The target is DNA-binding protein HB1 from Actinomycetes, with the sequence: MSVNRTELIAAIADRSGLSKSDADKAIAALQEVLVDSLSKGEAVKITGLLSVERTERAARKGRNPRTGDEIEIPAGYGVKISAGSNLKKAVSNK

The starting design is a 66-residue minibinder with the sequence: SEFLRRAGEAAQAAAEEYARENGLVVLMVDVGLNEEGNLLIDIVYADENDLSDIRIVPLEFDFGHQ

Structure prediction before any mutation:
Amino acid sequence: MSVNRTELIAAIADRSGLSKSDADKAIAALQEVLVDSLSKGEAVKITGLLSVERTERAARKGRNPRTGDEIEIPAGYGVKISAGSNLKKAVSNK
Amino acid sequence: SEFLRRAGEAAQAAAEEYARENGLVVLMVDVGLNEEGNLLIDIVYADENDLSDIRIVPLEFDFGHQ
């Protein structure tokens, strides 16, 4: 069982006193800020909640399962997501 | 491990949904752990109209598992 985007927006609106429309706009803006920050190589850190950052990944090899051909994966960037302390505490046993 | 199996299933499902929305085909979802215990996921897509047009999305997740 999971909470979808519509349910999340409704829950945020209820807790904050915002309208669903304003909560939706805030979530959309969050996405835009994350994309813009990572495109510049800047991390976004929300203390207690999570952090998102761009990482460097070394070149590596894989295989295309459709053709059997070796895939060259060039060095480049990846995305790292780290859980903040409040999320870790919420799921901890004891 | 059960964790890696569940992570792989979730990554596959998310990748397939993204691919449908974006005209891509999922070629590979590779899941593992690095030395720090962080979850590494590599997703390889191809353009549905040009299977030689490869897109690679390398992800790393730090859930505090070591």

All structures are modeled, and the effects on binding are estimates that have not been tested by experiment.

The first design carries L59E in the third strand of the binder, and the predicted verdict is impaired binding. Neither it nor the starting design adopts a reliable pose on the target, so the cost of exchanging leucine for a charged residue cannot be traced to a contact. The starting design remains the current lead.

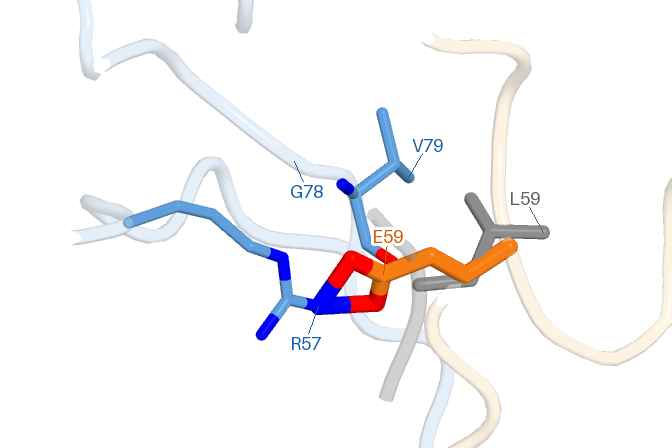
L59E is shown with target R57, G78 and V79, with the old side chain in gray, the new one in orange and the target residues in blue. Only one of the repeated predictions is pictured each time, with dashes for its possible hydrogen bonds; the description keeps to bonds found in a majority of the models.

According to the prediction, L27A makes the binder no better or worse at holding the target. Trimming this first-strand leucine to a methyl group leaves the placement of the binder as uncertain as before, and the change is not kept.

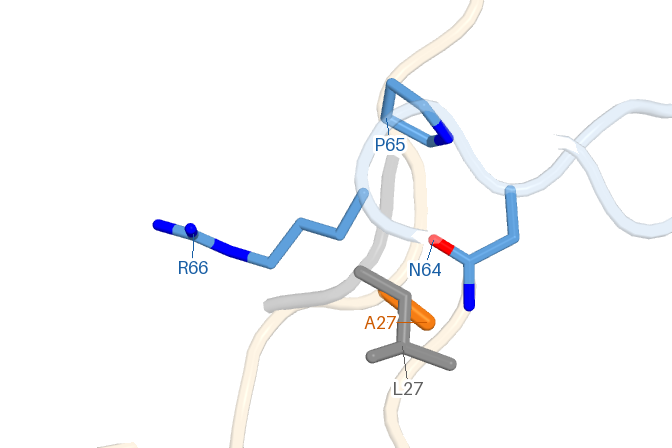
L27A is shown with target N64, P65 and R66.

The V25D design, also built from the current lead, is expected to be neither the stronger nor the weaker binder. It introduces a negative charge in place of a small hydrophobic side chain in the first strand. No definite binding mode emerges, and valine stays.

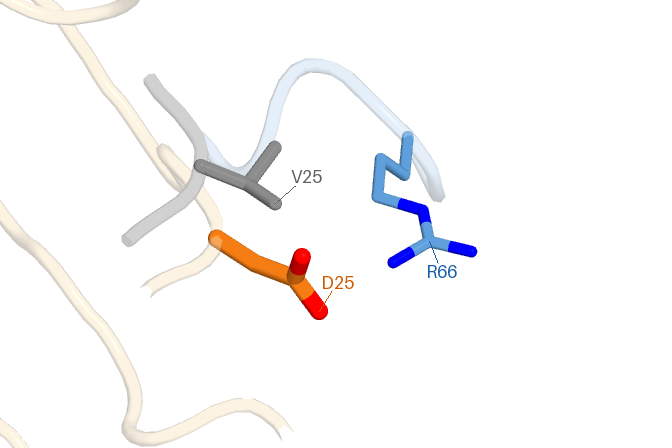
V25D is shown with target R66.

With D62I, predicted affinity falls below that of the current lead. Isoleucine generally suits a strand better than aspartate does, but that brings no benefit at this third-strand position. Both complexes are too uncertain to reveal why.

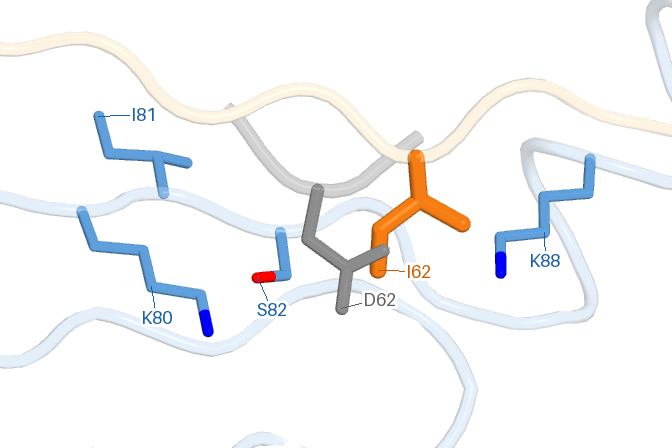
D62I is shown with target K80, I81, S82 and K88.

For D42P, in the second strand, the computed verdict is a poorer binder. Proline removes both a negative charge and a backbone hydrogen-bond donor, and it tends to distort strands. Any of these could matter, although there is no dependable pose against which to judge them.

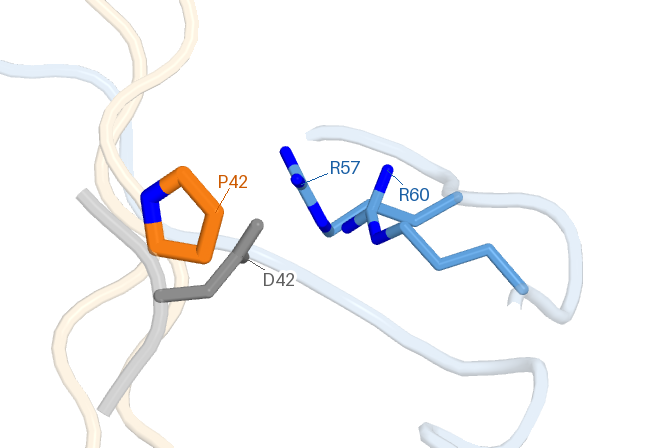
D42P is shown with target R57 and R60.

The prediction for D42E is that it makes the binder worse at holding the target. Glutamate preserves the charge and adds one methylene group. Taken with the proline result, this suggests a preference for aspartate itself, though the interface remains unresolved.

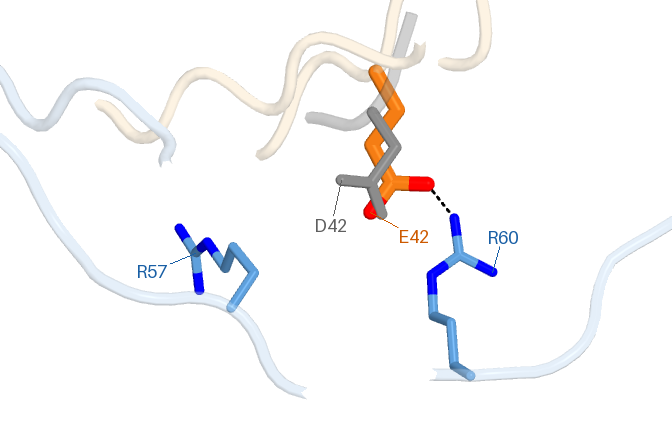
D42E is shown with target R57 and R60.

Built from the same lead, the F63E design is modeled as the weaker binder. An aromatic residue in a binder loop becomes an acidic one. The loss of hydrophobic surface may be responsible, but no trustworthy contacts are available to support that reading.

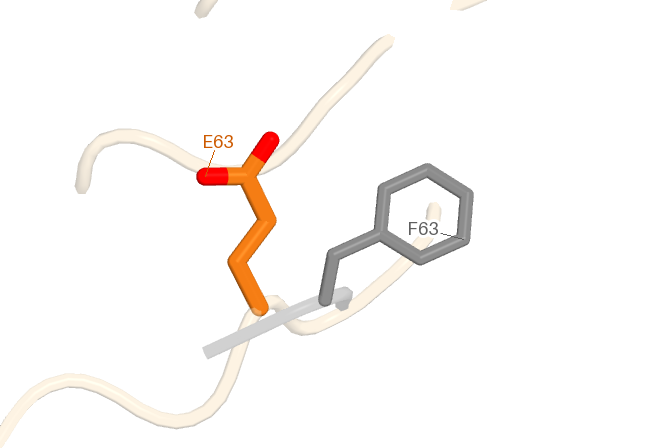
F63E is shown with the old binder laid onto the new pose and no target residue near enough to draw.

Under F61H, computed affinity is diminished relative to the current lead. Histidine retains a ring at this third-strand position but is smaller and more polar. The position may favor a hydrophobic side chain, a tentative inference because neither design settles clearly onto the target.

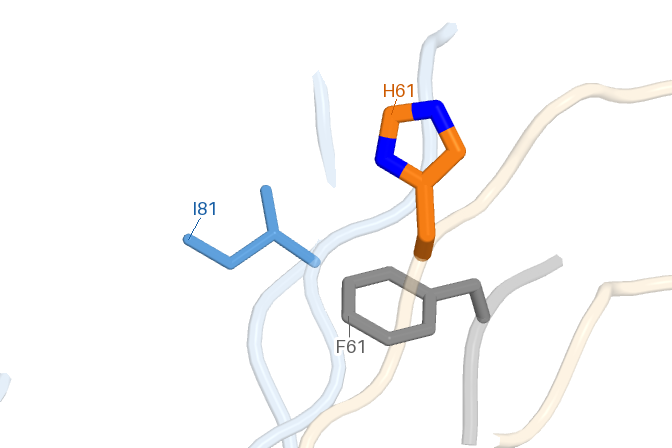
F61H is shown with target I81.

The next design carries P58Y, and the predicted verdict is a greatly improved binder. Where the proline version had no reliable placement, the third strand now lies against the target in a defined way. Binder Y58 packs against target R57, I73, G76 and Y77, and its hydroxyl forms a hydrogen bond to the backbone of target P74. Its own backbone also hydrogen-bonds to that of target V79.

Two effects plausibly combine here. Removing proline restores a backbone NH and frees the strand to pair with a target strand, while the tyrosine ring supplies a broad surface for the surrounding target residues. This single change cannot separate the two. The P58Y design becomes the current lead.

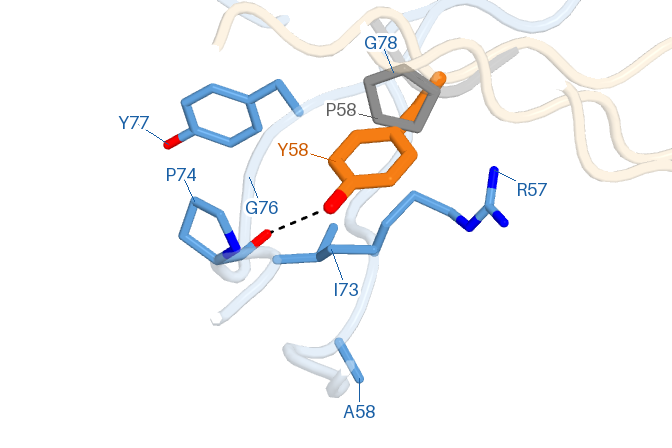
P58Y is shown with target R57, A58, I73, P74, G76, Y77 and G78.

According to the prediction, adding L59A makes the binder far worse at holding the target. Binder L59 only grazes target R57 and V79, and alanine retains just the marginal contact with V79. Elsewhere, binder Y58 gains packing against target G78, while binder L40 loses its contact with target R57. The direct contacts seem too slight for so large a penalty, so leucine may act by supporting the structure of the binder around the interface.

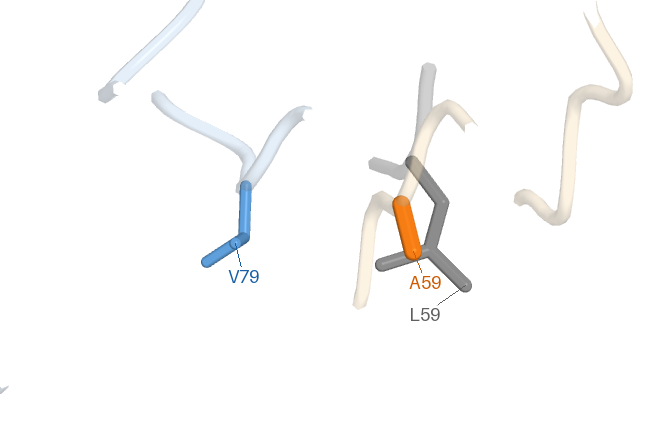
L59A is shown with target V79.

The D42E change is now made on the lead containing Y58, and the result is expected to be the weaker binder. Binder D42 forms salt bridges with target R57 and R60, whereas E42 keeps only the bridge to R60. Binder E60 picks up a bridge to R57, but binder D30 loses its bridge to target R60, and binder L40 and I56 lose their packing against target R57 and P74, respectively. The shorter aspartate appears to place its charge where both arginines can reach it without disturbing neighboring contacts.

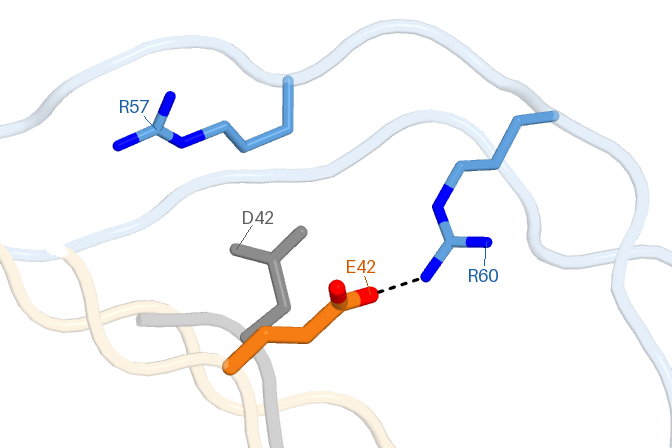
D42E in the Y58 background is shown with target R57 and R60.

With E60R, predicted affinity drops far below that of the current lead. Binder E60 makes backbone hydrogen bonds with target V79 and I81, and it both lies against target K80 and forms a salt bridge with it. With arginine, the binder no longer has a dependable pose. Reversing the charge probably replaces attraction to K80 with repulsion, just where the two strands pair.

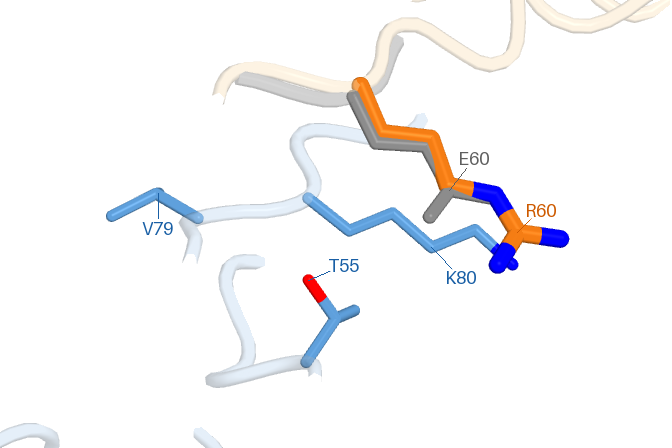
E60R is shown with target T55, V79 and K80.

For E60Y, the computed verdict is a severely impaired binder. The defined pose is again lost, although tyrosine is uncharged and generally well suited to strands. Repulsion alone therefore cannot explain both results at this position. Their common feature is the loss of the carboxylate, which suggests that the salt bridge to target K80 helps hold the strand in register.

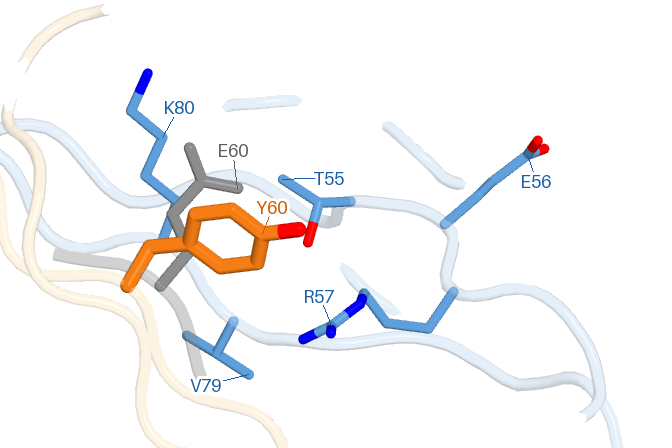
E60Y is shown with target T55, E56, R57, V79 and K80.

The prediction for L59Q is a binder less able to hold the target. Glutamine brushes target R57 and V79 much as leucine does, so the contacts do not explain the loss. Since glutamate, alanine and glutamine each fare worse than leucine, binder position 59 seems to need both bulk and hydrophobicity.

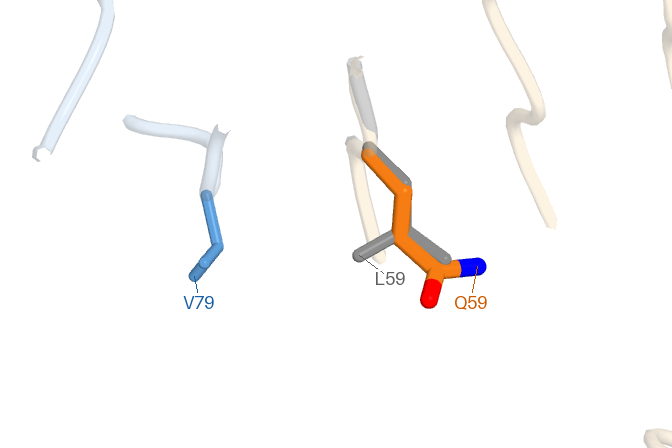
L59Q is shown with target V79.

The I54K design is built from the current lead and is modeled as the stronger binder. In the third strand, binder I54 has no persistent contact with the target, whereas K54 rests against target I71. Binder M28 also gains contact with I71. No new salt bridge appears, so the benefit may come from the reach of lysine, whose methylene groups can meet a hydrophobic neighbor while its charge remains in water. I54K is carried forward with P58Y.

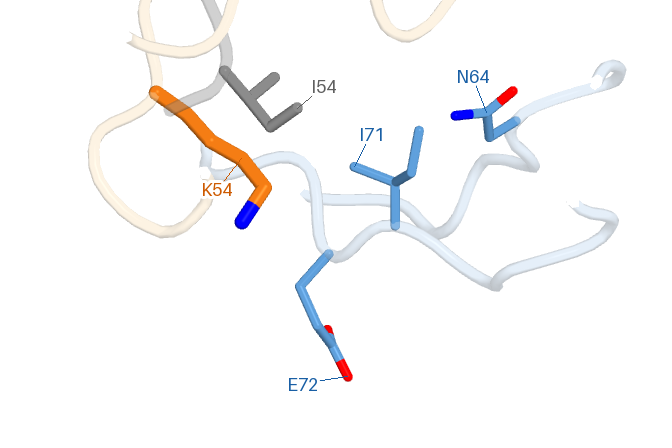
I54K is shown with target N64, I71 and E72.

With I56F, computed affinity improves over the current lead. Both side chains pack against target I73 and P74, so this third-strand position keeps its partners. Around it, binder V44 gains contact with target I71 as binder M28 loses it, and binder Y58 gives up its packing against target Y77. The larger, flatter ring may cover the isoleucine and proline more fully, though the neighboring adjustments could also contribute. I56F joins the current lead.

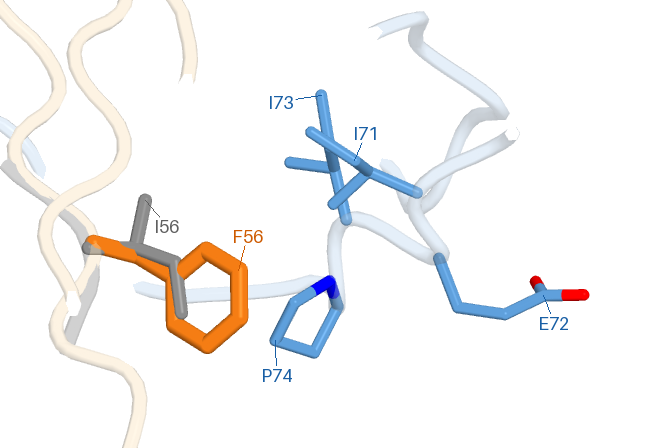
I56F is shown with target I71, E72, I73 and P74.

For G8Y, in the first helix of the binder, the predicted verdict is an equivalent binder. Neither glycine nor tyrosine makes a lasting contact with the target, so the added ring presumably has nothing to engage there. The change is not kept.

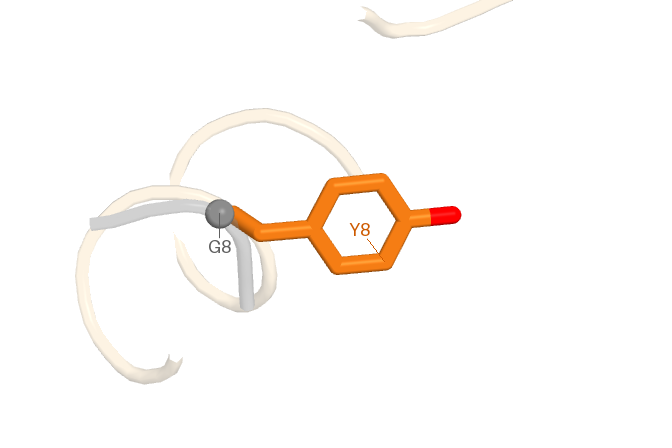
G8Y is shown with no target residue near enough to draw.

The best design overall is I54K+I56F+P58Y, which has a confidently modeled interface and is predicted to bind far better than the starting design. Its sequence is: SEFLRRAGEAAQAAAEEYARENGLVVLMVDVGLNEEGNLLIDIVYADENDLSDKRFVYLEFDFGHQ

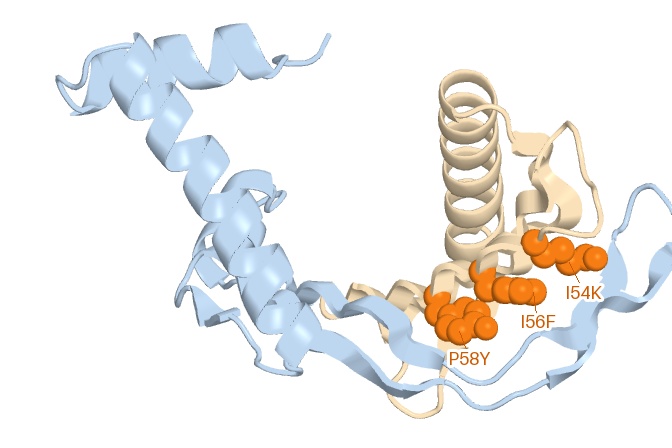
The whole final complex is shown with the target in pale blue, the binder in pale orange and the side chains that differ from the start as orange spheres.

Taken together, the predictions favor a binder that offers this target a strand to pair with. Binder Y58, E60 and D62 make backbone hydrogen bonds along target V79, I81 and A83, while binder F61 and D62 lie against target I81 and S82, respectively. Beside this pairing, the target segment from I71 to P74 appears to reward side chains with reach and nonpolar surface: tyrosine at binder position 58, with its additional hydrogen bond, phenylalanine at 56 and lysine at 54. Binder M28 and V44 also pack against this segment, although neither position was varied.

The predictions also favor acidic residues facing the target's basic side chains, with binder E60 opposite K80, binder D42 bridging R57 and R60, and the unvaried binder D30 also meeting R60. Leucine is preferred at binder position 59 despite its sparse contacts, and less certain evidence supports keeping F61, D62 and F63. The features to avoid are proline in the interface strands, loss of the negative charge at position 60, a longer acid at position 42, and small or polar replacements at position 59.